The target is the flagellar protein FlgN from Desulfofundulus.

Target sequence (possibly one domain of the protein): MQELIEELVSMLKEELAALEKMAAAAEKQNAALRKNSGDSLNEVTKELEFLARQMEELKAARTRVQECAGRACGLSPGAPLAELVVALPPVPGRQEAMNLVADLRGKARELAEQVRLNNLLAQNALRFCERLLRAVAPAPAKTYLPDGAMNKGGNGPSFVDKSV

Starting nanobody, numbered sequentially along the chain: QVKLQESGGGLVQPGGSLRLSCASSVPIRKLVDVGWYRQAPGKQRELVAGIFKDGITNYADSVKGRFTISRDDAKNTVFLQMNSLTTEDTAVYYCNALLLRPRRILDYWGQGTQVTVSS

Structure prediction before any mutation:
């Protein structure tokens, strides 16, 4: 049991550190979107993709330790992490694990909200570009398309999609 | 690398008993958990019983009071005593061992031993 709890605490610290890095990268992404800096946006998006893969690996590994510890505590398979840390015996590391789970949940919620904001900024920028492209696009020369077809499946700019 | 060898399966009448053995190629005191799983035809593999390094045991509800898991560290062997067997206990029984490593748990499985409870 003690080894499982020590490893769980170690993994939770790694997850929290990864979330902190992701939050910092999401702030950079926000700044890049506000400044329309394409090079900065590409760099930070690659950083976020790397951190997301690292987080998925950490979460998968932690889930295995969590399931093992939960079984030792008599919990059902798939018990939430918050339920597990409350069920731990009163040994060294229990309180630290409880604190880390609370910190992780709080940080994850904050990150999710920041990512939602960044997505809204990106979608607004895309919508502006689509309107600008429609405003400056020449009238489609339907006699140049193979069968006079226009790409109209929704609201995409017609001159961007010349296939069909 | 952990190798596990099950033995003790076979055919038994309802109400009978069997004792399964799982021999480990490494000291079982180094393993976090050693346990027994079973898989009946057409069903998912399910936990039967486990024993942790510190001696904590756990049992599936369906076997509590009938099955007893134990370990012999000197023999590197974990045992499953199965009493009051019913046809519902018919399955292939697998030994499983968990080795704790930094950032991962490694699973090791035996090849399984058939237990058949039939009139």

All structures and effects on binding described here are computed predictions that have not been tested by experiment.

The first step, R104Y in the binder's CDR3, gives a poorer predicted binder than the starting design. R104 only grazes target M11, and the tyrosine variant cannot be placed reliably on the target. A rigid aromatic ring may be hard to accommodate here, but so marginal a contact does not explain the result. The starting design is retained.

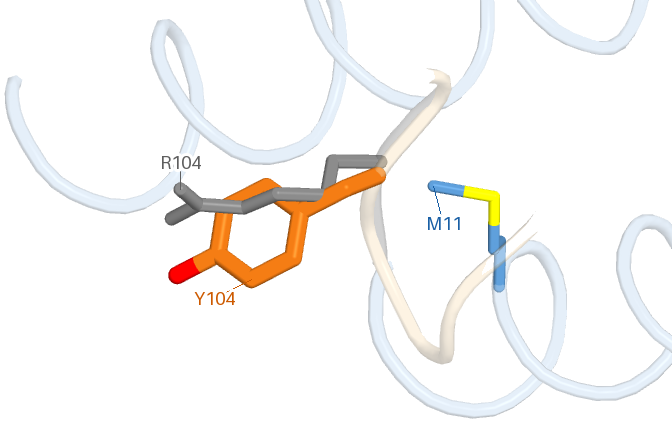
R104Y near target M11, with the old side chain in gray, the new one in orange and the target in blue. The close-ups each come from a single predicted structure, whose polar contacts are dashed; only those that persist from model to model count as bonds in the text.

G50A+I56S+N58H, all in CDR2, is predicted to impair binding severely. In the starting design, binder N58 rests against target R71, G50 lies at the edge of that arginine, and I56 brushes target M1 and A72. The variant has no well-defined binding mode. Added bulk beside R71 or the loss of a hydrophobic side chain could be responsible, but the three effects cannot be separated, and none of the replacements is kept.

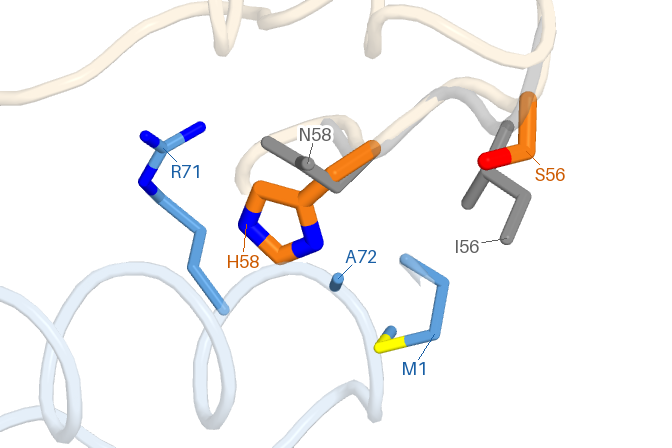
N58H and I56S overlaid on the earlier design's pose, with target M1, R71 and A72.

With I105L in CDR3, the modelled interaction gets much stronger. Binder I105 packs against R64, V65 and C68 on a target helix. Leucine preserves all of this packing and adds a backbone hydrogen bond with R64. Because leucine branches one carbon farther from the main chain, it may let the loop settle more closely while covering the same nonpolar patch. This variant becomes the best design so far.

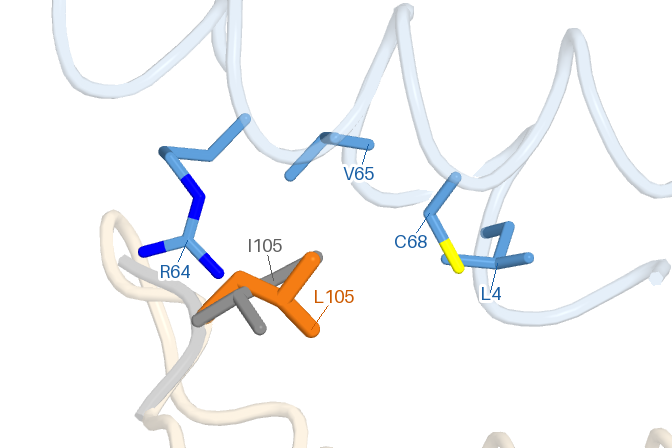
I105L among target L4, R64, V65 and C68.

L98P, also in CDR3, makes a far poorer predicted binder and is discarded. Binder L98 lies against target C68, whereas the proline variant finds no dependable position on the target. Proline has less reach, lacks an amide hydrogen and restricts the backbone, so it may both remove packing and distort the base of the loop.

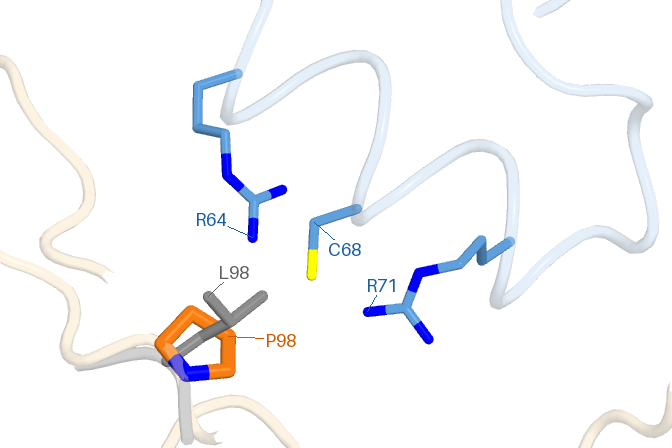
L98P beside target R64, C68 and R71.

The next step, R103G, sharply weakens the modelled interaction. Binder R103 packs against target E14 and forms a salt bridge with it, besides making a backbone hydrogen bond to target E7. With glycine, the arrangement of the complex becomes uncertain. Glycine removes the charged side chain and loosens the main chain, either of which might unsettle CDR3 in this particular sequence. The I105L design remains the best so far.

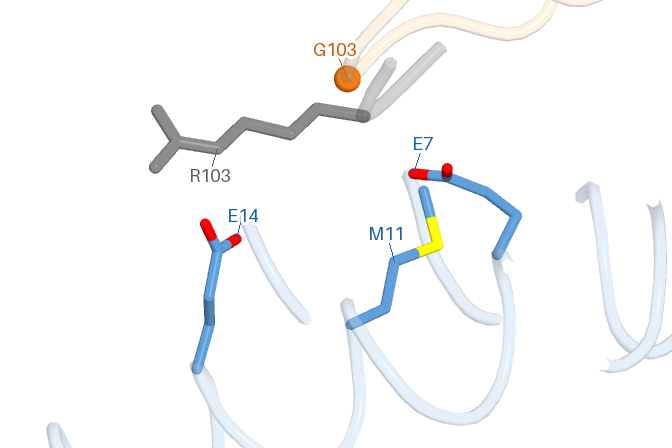
R103G superimposed on the earlier design's pose, with target E7, M11 and E14.

P102V is predicted to impair binding greatly and is not adopted. Binder P102 makes only glancing contact with target E7, yet the valine variant does not dock convincingly. The direct contact offers little explanation. More plausibly, the proline ring holds the CDR3 turn in a shape that positions its neighbours.

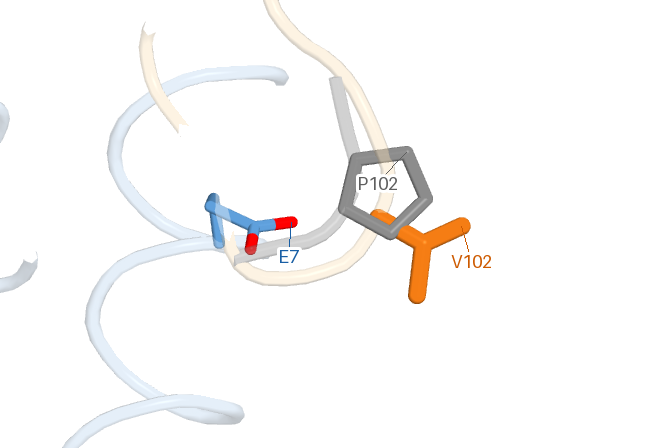
P102V next to target E7.

D33A+G50R+D107R likewise yields a much poorer predicted binder, and the best design so far is unchanged. Binder D33 in CDR1 and D107 in CDR3 form salt bridges with target R71 and R64, respectively, while G50 sits just beside R71. The replacements remove both acids and introduce positive charge near both arginines, and no reliable complex emerges. Charge repulsion is a reasonable inference, although no single replacement can be blamed.

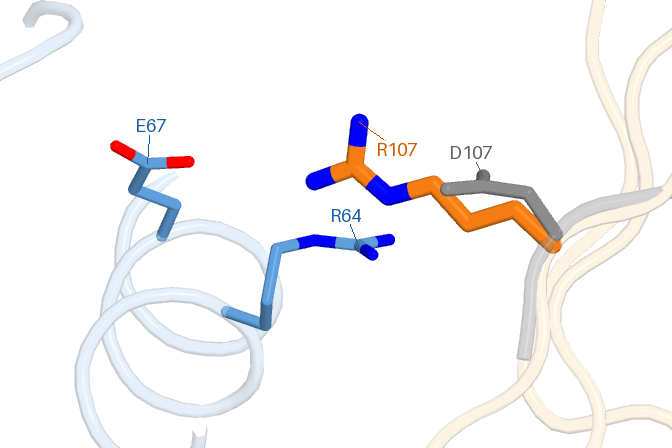
D107R overlaid on the earlier design's pose, with target R64 and E67.

With D33N+F52Y+D54G, the modelled interaction gets far weaker. Beforehand, binder D33 pairs with target R71, F52 in CDR2 covers target C68, R71 and A72, and D54 lightly contacts target M1. The variant's placement is unresolved. Asparagine cannot supply the negative charge, tyrosine adds a polar hydroxyl to a packed ring, and glycine makes CDR2 more flexible. Any of these could contribute, and the set is dropped.

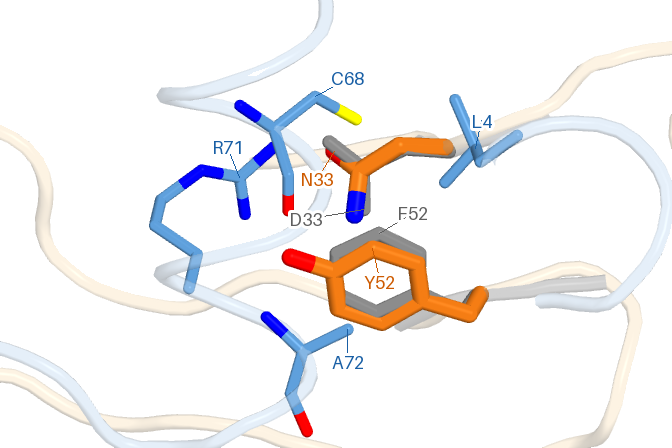
F52Y and D33N laid onto the earlier design's pose, with target L4, C68, R71 and A72.

The CDR3 combination L98P+L100V+R101L is predicted to impair binding heavily and is also set aside. Binder L98 contacts target C68, L100 packs against target E3, L4 and E7, and R101 just reaches E7. No trustworthy binding geometry is obtained after the change. L98P alone has a similar effect, so this step says little about the shorter side chain at position 100 or the lost charge at 101.

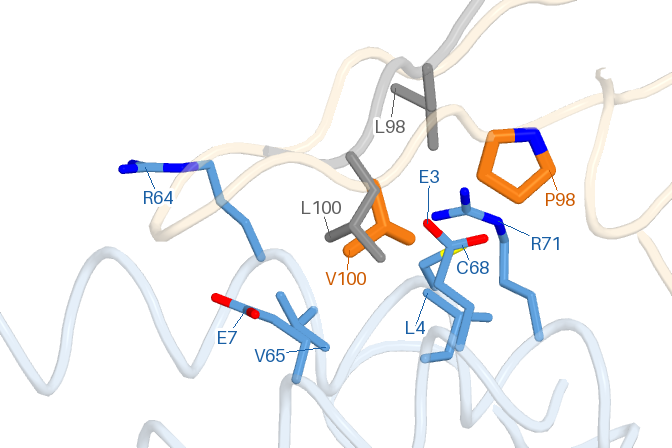
L100V and L98P with target E3, L4, E7, R64, V65, C68 and R71.

D33E in CDR1 produces a better predicted binder. Glutamate maintains the salt bridge to target R71 with a side chain one methylene longer. Elsewhere, binder N58 gains a hydrogen bond to the R71 backbone, while binder V32 loses its packing on target L4. The extra reach may allow a small adjustment that engages R71 through both its side chain and its main chain. D33E joins I105L in the best design so far.

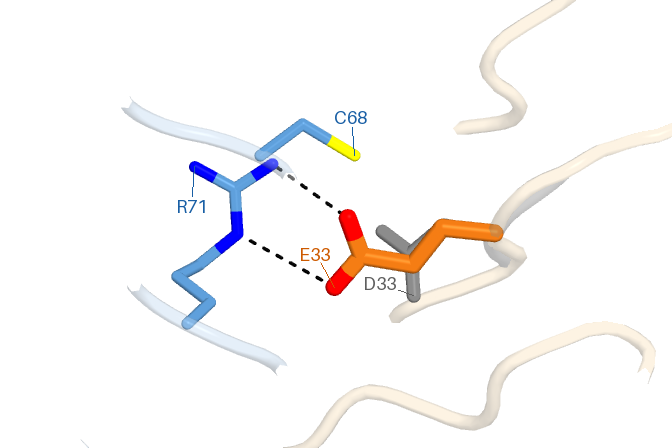
D33E near target C68 and R71.

D54E in CDR2 leaves predicted binding essentially unchanged. In the best design so far, binder D54 hydrogen-bonds to the backbone of target M1. Glutamate keeps that bond and adds packing on M1, and binder V32 again contacts target L4. The additional contacts bring no clear benefit, perhaps because M1 lies at a flexible chain end. Aspartate is retained.

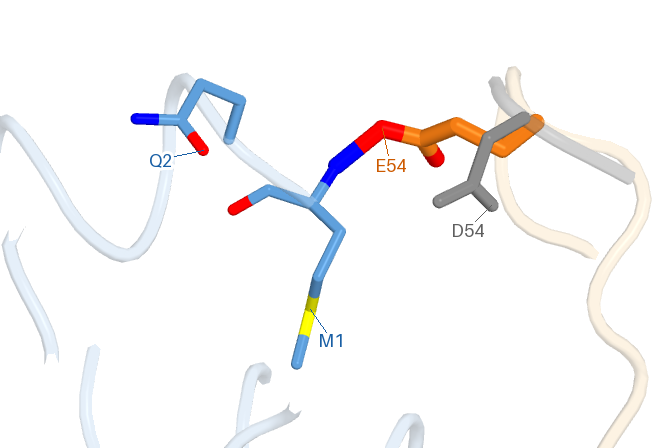
D54E beside target M1 and Q2.

For E33Y+R104N+L105P, the modelled interaction gets weaker. Binder Y33 packs on target A72 in place of the salt bridge to R71. P105 still contacts target R64, V65 and C68 but loses the backbone hydrogen bond, and N104 skims target R64 instead of M11.

The binder also shifts on the target. Its Y37 now packs on R71 and hydrogen-bonds to that residue's backbone, and its L47 meets target G74. Meanwhile, binder F52 leaves C68 and R71, and binder I56 leaves A72. The new contacts apparently fail to compensate for those lost, though the individual contributions are unknown. The variant is not carried forward.

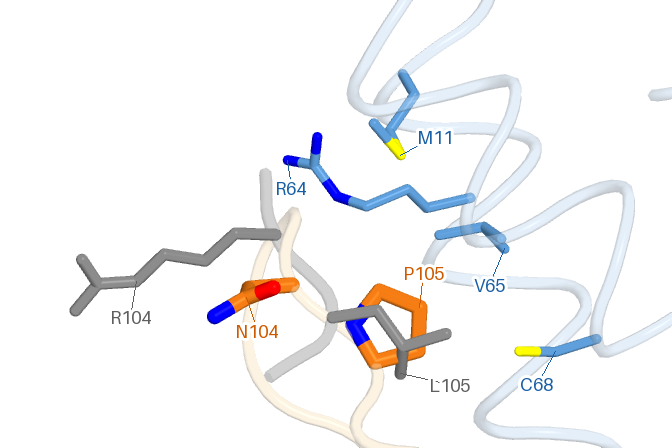
L105P and R104N with target M11, R64, V65 and C68.

R29S in CDR1 has no appreciable effect on predicted binding. Neither arginine nor serine makes a persistent contact with the target, which is consistent with a position outside the interface. R29 stays.

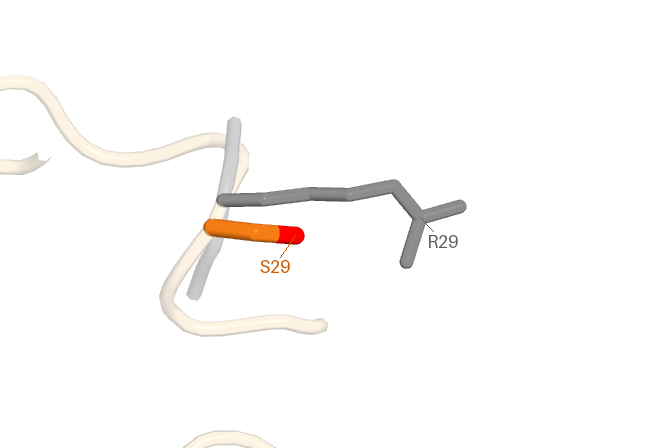
R29S, with no target residue close enough to be drawn.

R104V gives about the same predicted binding as the best design so far and is not adopted at this step. Binder V104, like the arginine, only grazes target M11. The position therefore seems not to require a positive charge, even though tyrosine is unfavorable in the starting design.

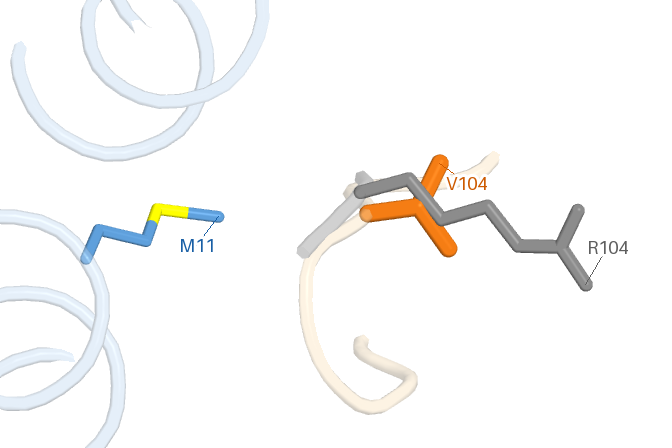
R104V near target M11.

L31F+R103G+R104V is predicted to improve binding, and all three replacements are kept. Binder position 31 in CDR1 has no lasting target contact as either leucine or phenylalanine. G103 gives up the packing and salt bridge with target E14 but preserves the backbone hydrogen bond to target E7, and V104 lightly touches E7 as well as M11.

These contacts do not account for the gain. R103G alone is strongly unfavorable in the earlier design carrying D33, and R104V alone is neutral, while L31F is never tested separately. The effect of glycine thus appears to depend on the surrounding sequence, possibly through loop conformation, and no one replacement can be credited.

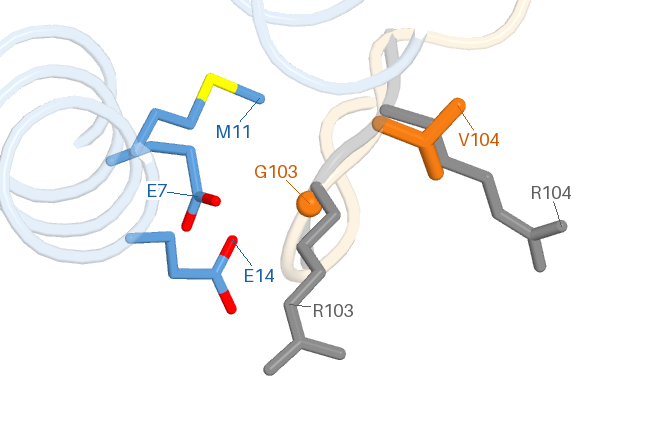
R103G and R104V with target E7, M11 and E14.

The best design overall carries L31F+D33E+R103G+R104V+I105L. It is a far better predicted binder than the starting nanobody, and its interface is modelled with confidence.

Final sequence: QVKLQESGGGLVQPGGSLRLSCASSVPIRKFVEVGWYRQAPGKQRELVAGIFKDGITNYADSVKGRFTISRDDAKNTVFLQMNSLTTEDTAVYYCNALLLRPGVLLDYWGQGTQVTVSS

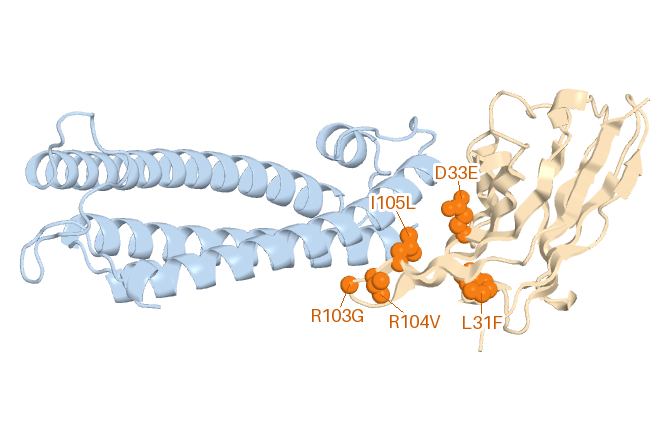
The final complex, with the target in pale blue, the binder in pale orange and the side chains that differ from the start as orange spheres.

Against this target, the predictions favor hydrophobic packing on the helical surface around C68, flanked by complementary charges. Leucine at binder position 105 covers target R64, V65 and C68 and makes a backbone hydrogen bond with R64. Binder F52 and I56 continue the nonpolar surface toward target A72, and L100 lies against target E3, L4 and E7. Acidic side chains at binder positions 33 and 107 pair with target R71 and R64, with glutamate preferred to aspartate at 33. Binder N58 also engages R71, and K53 pairs with target E3. At binder position 103, the backbone bond to E7 persists, whereas the salt bridge to E14 is dispensable in the final sequence.

The predictions disfavor proline at binder position 98, valine in place of P102, tyrosine at 104 and R103G without accompanying changes. Combinations that remove the acids facing the target's arginines, or that remodel CDR2 around R71, also fare poorly, although their individual replacements remain unresolved.